Side-chain replacements in a minibinder against an EssD-like domain

The target was the Type VII secretion system protein EssD-like domain-containing protein from Sphingomonadales.

Target sequence: MRHVTRNGYDYEIDAGGRTRKVSGDLDTTQTPLRSRTAQVQAGGSDRRSSDDGGHYIAARFNGPTDAFNHFAQDANFNRGRYRALEDEWARDKKTGNSVFVKIMPVYKGTSQRPSSLNIWFTVNGHLKSAKLPNESGKIQHEK

Starting binder sequence: MPSALEEFIEIREEFIRHLEEDLENFLFEVEQNRKDGASDADYRQAFRNYRRNIRYTIRYKLQEFSELLANATPEERADIAAFLQ

Predicted starting complex, target first:
Amino acid sequence: MRHVTRNGYDYEIDAGGRTRKVSGDLDTTQTPLRSRTAQVQAGGSDRRSSDDGGHYIAARFNGPTDAFNHFAQDANFNRGRYRALEDEWARDKKTGNSVFVKIMPVYKGTSQRPSSLNIWFTVNGHLKSAKLPNESGKIQHEK
Amino acid sequence: MPSALEEFIEIREEFIRHLEEDLENFLFEVEQNRKDGASDADYRQAFRNYRRNIRYTIRYKLQEFSELLANATPEERADIAAFLQ
Repeated sequence: MRHVTRNGYDYEIDAGGRTRKVSGDLDTTQTPLRSRTAQVQAGGSDRRSSDDGGHYIAARFNGPTDAFNHFAQDANFNRGRYRALEDEWARDKKTGNSVFVKIMPVYKGTSQRPSSLNIWFTVNGHLKSAKLPNESGKIQHEK
Repeated sequence: MPSALEEFIEIREEFIRHLEEDLENFLFEVEQNRKDGASDADYRQAFRNYRRNIRYTIRYKLQEFSELLANATPEERADIAAFLQ
């Protein structure tokens, strides 16, 4: 397991080059440039035609442009559940709260595409967690 | 605690940013097609992806607006309506 710290975030990367963990305190004070190469190459041959080159830590949180901060992300997941969580974190940062996150991608076999993300985060000292499938979610209008 | 109007303005700013991100993703795909010497079919697929993606963005953001308005008081709704005038 290789360990890298970039932009204040700690990454654990396995021998196959797959990110196994990223963690850190979210930083809204800087926005790095995006890497088109890292976005295209995310997921390698396991990338689906419907995937974005998503970021584990978004650029709005000073997420690094390195390949290990990218994953083949379902486009609906990117715009639904994951984006909603990132917006929640950004709003919490705007109100002066610290937000710590830990993201652990889950893989099936030797796939370079995570099947889900296990996410832990703290807002104002309170721990929350979610297990989010890297799949298209239903857009629901209940009640 | 932010007011309902402040939350509305924040959600609107998020919506604009999300639409810009969708456009950037589209332009990125078009540039990759150009570099690869892609077919007309590949460019049409890039456009279909862009249309799908903005539809996702619109649907999720409309849900957020709807939830805000449903939870708002009549006075708060009036403040938002006045802001939109």

All structures and binding outcomes described here were computed, and none was measured.

The first trial, E14Y, ranked far lower than the starting design, which remained the parent, the best design so far. Glu14, in the binder's first helix, had formed a salt bridge with target Arg91 while lying against the like-charged target Asp87. With tyrosine, the binder could not be placed reliably. Losing the bridge probably cost more than relieving the repulsion saved.

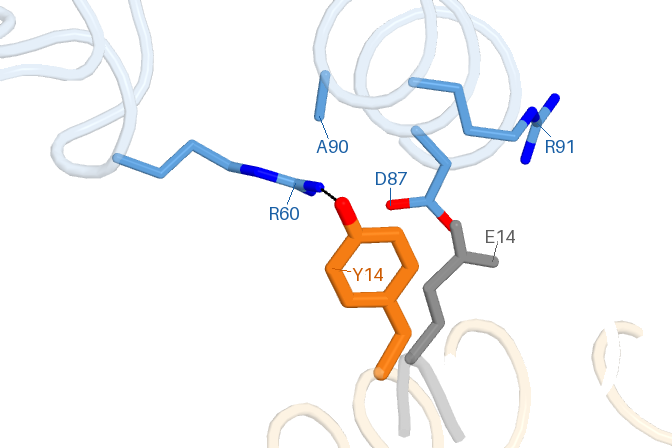
E14Y with target Arg60, Asp87, Ala90 and Arg91, showing the old side chain in gray, the new one in orange and target residues in blue. These views use one predicted model apiece and draw its polar contacts as dashes; the text counts only contacts that most of the models share.

In trial 2, E10D gave a predicted gain. Glu10 in the first helix had rested against target Arg91, whereas the shorter aspartate formed a salt bridge with target Lys94. Binder Glu13 also gained a bridge to Lys94, and binder Glu64 one to Arg91. These pairings apparently outweighed binder Lys61 approaching the like-charged Arg91 and binder Asn25 losing its hydrogen bond to target Arg34. This variant became the parent.

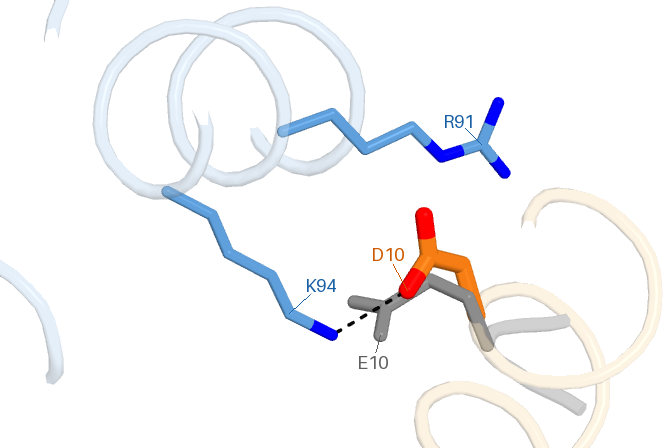
E10D with target Arg91 and Lys94.

Trial 3, E21V, brought a large predicted loss. Glu21 in the binder's first helix had made a salt bridge with target Arg83, and the variant had no dependable binding geometry. Short, uncharged valine cannot make that bridge, and its branched side chain may also have suited the helix poorly.

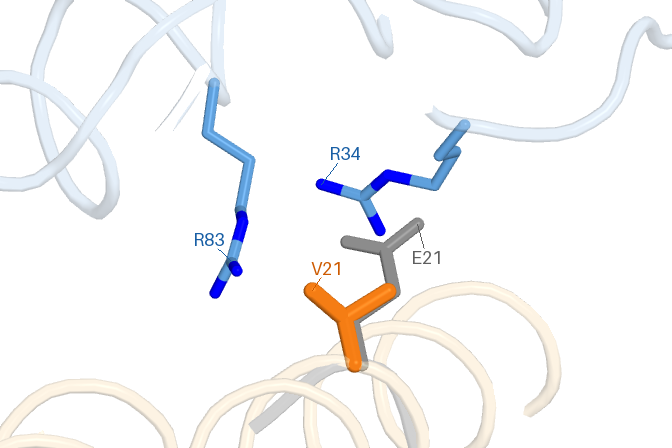
E21V laid onto the parent's pose, with target Arg34 and Arg83.

The replacement Y60L ranked far lower in trial 4. Tyr60, in the binder's second helix, had hydrogen-bonded to target Asn76 and nestled against target Asn76, Arg79, Gly80 and Ile139. The leucine variant's placement was uncertain, suggesting that hydrophobic character alone could not stand in for a ring bearing a hydroxyl.

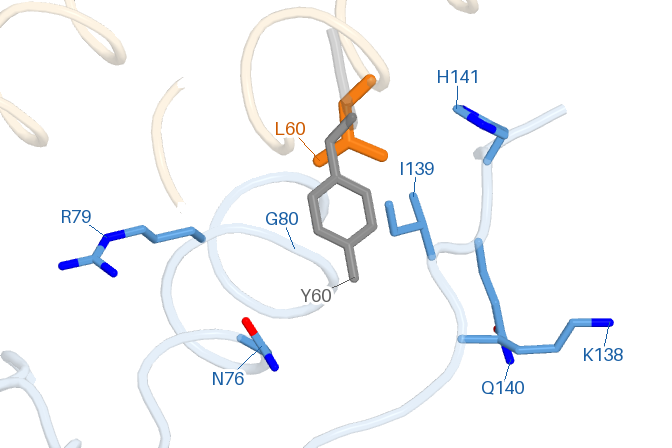
Y60L with target Asn76, Arg79, Gly80 and Ile139 among the residues drawn.

Trial 5 tested Y60T, and the predicted loss was large. No trustworthy complex emerged. Threonine has a hydroxyl, but holds it near the backbone, probably too far back to reach target Asn76 as tyrosine had.

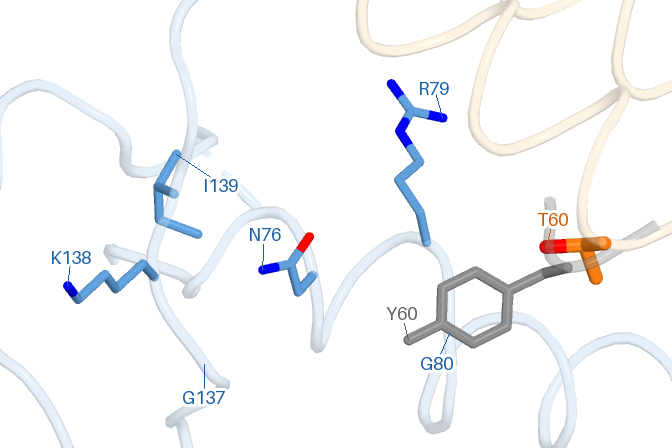
Y60T with target residues including Asn76, Arg79, Gly80 and Ile139.

With T57E, trial 6 ranked far below the parent. Thr57 in the binder's second helix had hydrogen-bonded to target Arg83. Although glutamate can pair with arginine, the variant could not be positioned with confidence. The longer side chain may have crowded the site or repelled the binder's nearby acids.

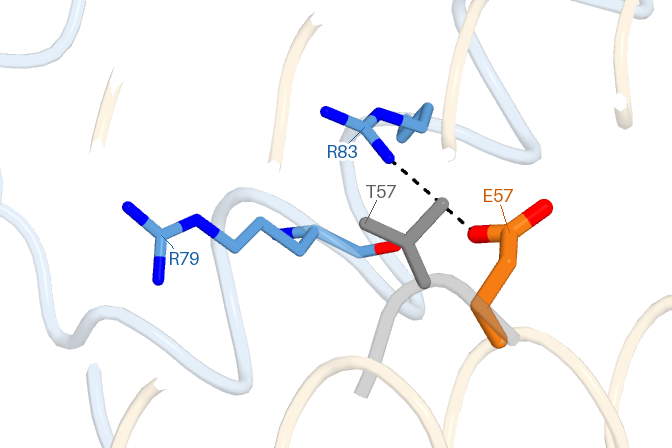
T57E with target Arg79 and Arg83.

Trial 7, E24Y, left the ranking about unchanged. Glu24 in the binder's first helix had formed a salt bridge with target Arg36, and tyrosine lay against the same arginine instead. One contact seemingly compensated for the other, and the parent kept its glutamate.

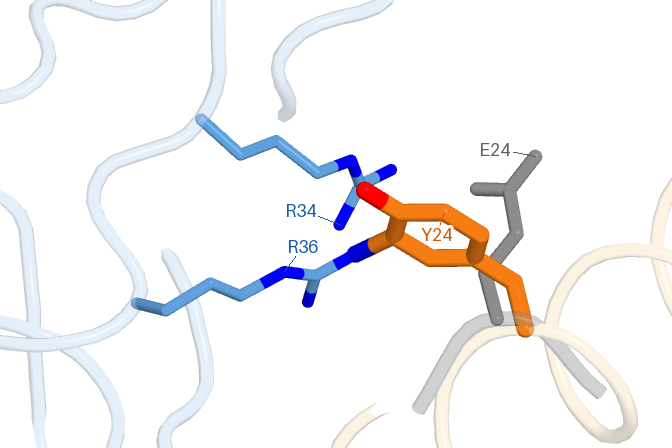
E24Y with target Arg34 and Arg36.

In trial 8, R52Y produced a large predicted loss. Arg52 in the binder's second helix had donated a hydrogen bond to the backbone of target Ser50, in a loop. Tyrosine may have lacked the reach or geometry to do likewise, but the variant's placement was unreliable, and that bond alone hardly explained so large a drop.

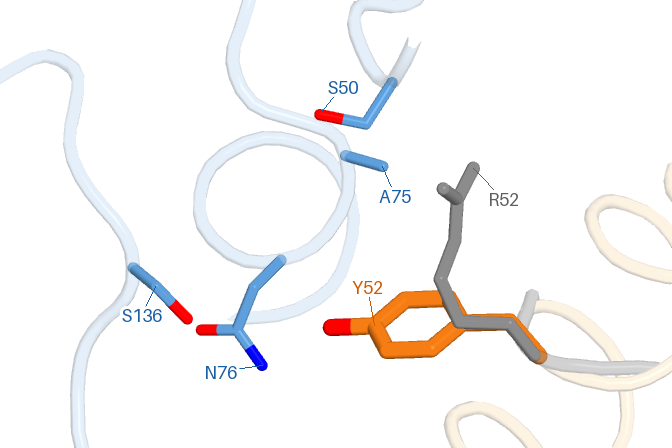
R52Y laid onto the parent's pose, with target Ser50, Ala75, Asn76 and Ser136.

Y60N, in trial 9, ranked far lower. Asparagine offers hydrogen bonding but little surface, and it yielded no well-defined complex. Taken with leucine and threonine, it suggested that binder position 60 needed tyrosine's combination of length, flat surface and polar tip, although these trials did not separate ring from hydroxyl.

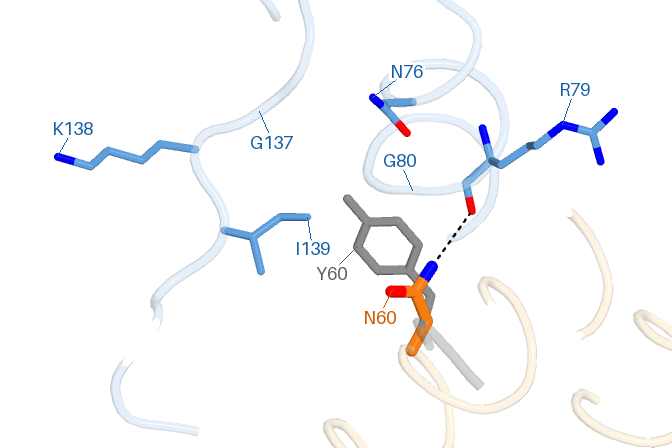
Y60N with target residues including Asn76, Arg79, Gly80 and Ile139.

Trial 10 introduced E21Q, at a large predicted loss. Glutamine nearly matches glutamate in shape and suits a helix, but cannot form the salt bridge to target Arg83, and the binding arrangement became uncertain. Because valine and glutamine both fared badly, the negative charge was probably what mattered at binder position 21.

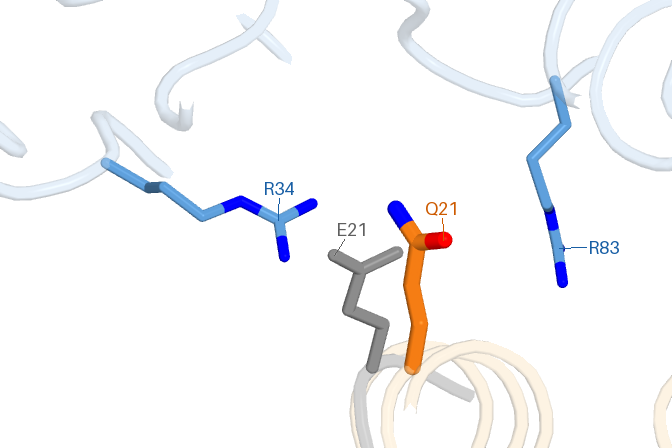
E21Q with target Arg34 and Arg83.

The D10P variant of trial 11 ranked lower than the parent. It gave up the aspartate that had paired with target Lys94, and its position on the target was doubtful. Proline also lacks a backbone amide hydrogen, so it may have disturbed the binder's first helix.

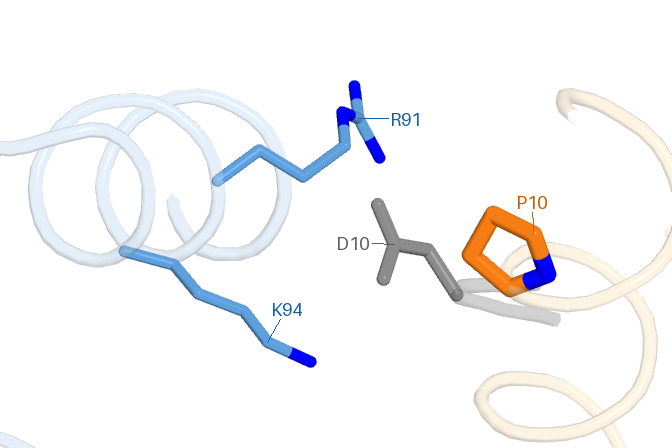
D10P with target Arg91 and Lys94.

For E14K, in trial 12, the predicted loss was large. Lysine put a positive charge where binder Glu14 had paired with target Arg91, and no reliable complex was obtained. Possible attraction to target Asp87 did not rescue it. Like tyrosine, lysine pointed to the Arg91 bridge as this position's likely contribution.

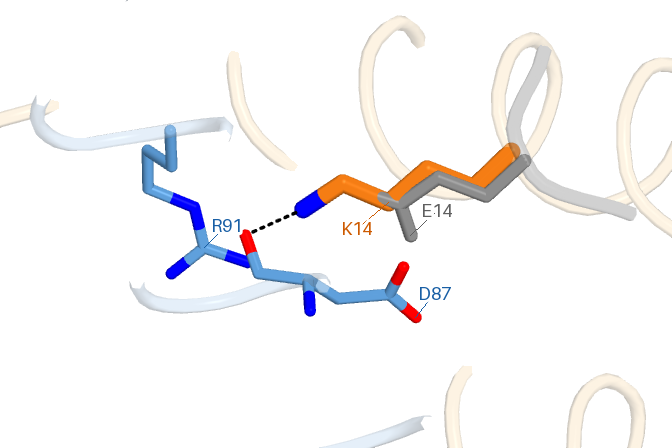
E14K with target Asp87 and Arg91.

Trial 13, E64Q, ranked far lower. Glu64 in the binder's second helix had bridged to target Arg91 while sitting near target Asp87. The neutral amide removed both attraction and repulsion, leaving the binder's placement unresolved. As at position 14, the attraction appeared to count for more.

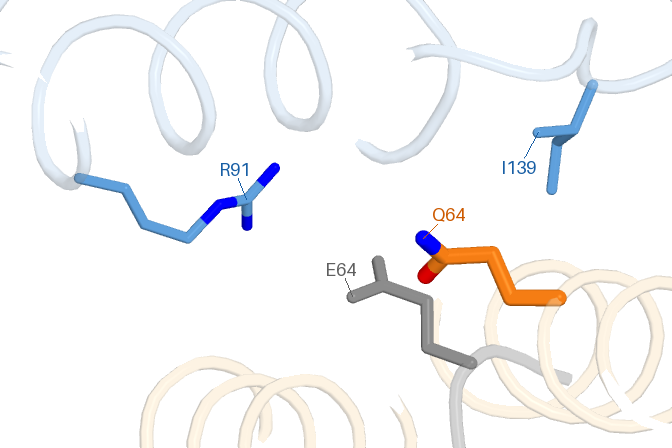
E64Q with target Arg91 and Ile139.

In trial 14, R17Y ranked far higher than the parent, which still carried only E10D. Arg17 in the binder's first helix had stood close to another positive charge, target Arg60. Tyrosine instead lay against that arginine, and binder His18 gained close contact with target Asp87. The gain plausibly came from exchanging repulsion for a favorable meeting of aromatic ring and arginine. The replacement was carried forward.

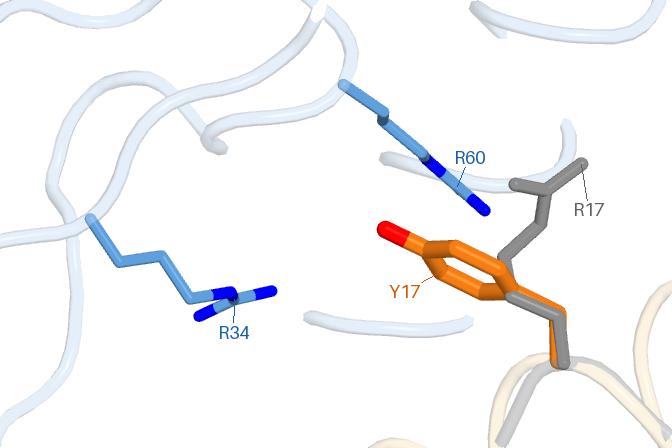
R17Y with target Arg34 and Arg60.

Trial 15 made the replacement R59E, for a predicted gain. Arg59 in the binder's second helix had only grazed target Gln140, whereas glutamate settled against target Ile139 in a loop. An acid may also have better suited the surroundings of target Lys138, although no salt bridge appeared there. This variant became the parent.

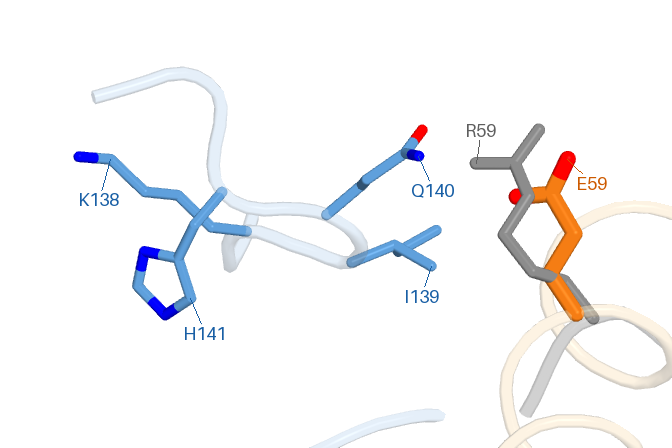
R59E with target Lys138, Ile139, Gln140 and His141.

Y56Q ranked far lower in trial 16. Tyr56 in the binder's second helix had covered target Ala75, Asn76 and Arg79. Glutamine still touched Asn76 and Arg79 but lost Ala75, and its narrow, flexible side chain was probably a poor substitute for the broad ring. The parent was retained.

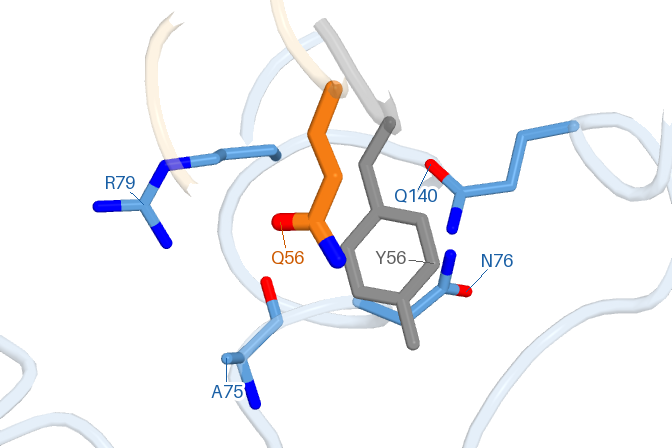
Y56Q with target Ala75, Asn76, Arg79 and Gln140.

The best design overall was that of trial 15, combining E10D, R17Y and R59E. It ranked far higher than the start, and its interface was predicted with confidence.

Final binder sequence: MPSALEEFIDIREEFIYHLEEDLENFLFEVEQNRKDGASDADYRQAFRNYRRNIRYTIEYKLQEFSELLANATPEERADIAAFLQ

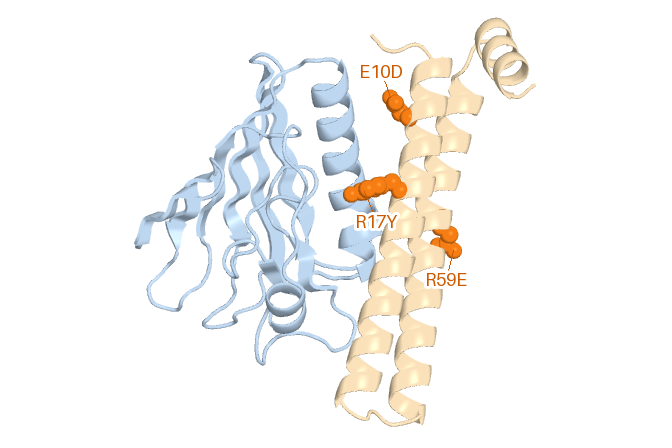
The whole final complex, with the target in pale blue, the binder in pale orange and side chains that differ from the start as orange spheres.

The predictions favored a binder that met this arginine-rich surface with well-placed acids: Asp10 opposite target Lys94, Glu14 and Glu64 opposite target Arg91, and Glu21 opposite target Arg83 and Arg34. They also favored tyrosines at binder positions 56 and 60, spread over the patch around target Asn76 and Arg79, with the small, polar Thr57 bonding to target Arg83. Glutamate was preferred to arginine at binder position 59, beside target Ile139. Tyrosine was preferred to arginine at position 17, although its contact with target Arg60 was not evident in the final model, so relief of repulsion may have been the main benefit. Position 24 accepted either glutamate or tyrosine.

The changes to avoid, according to the predictions, were neutralizing or reversing the acids facing target Arg83 and Arg91, shrinking binder Tyr56 or Tyr60, and putting proline at position 10. Nor did they favor making the binder more negative indiscriminately: position 57 did better with threonine than glutamate, and position 52 with arginine than tyrosine.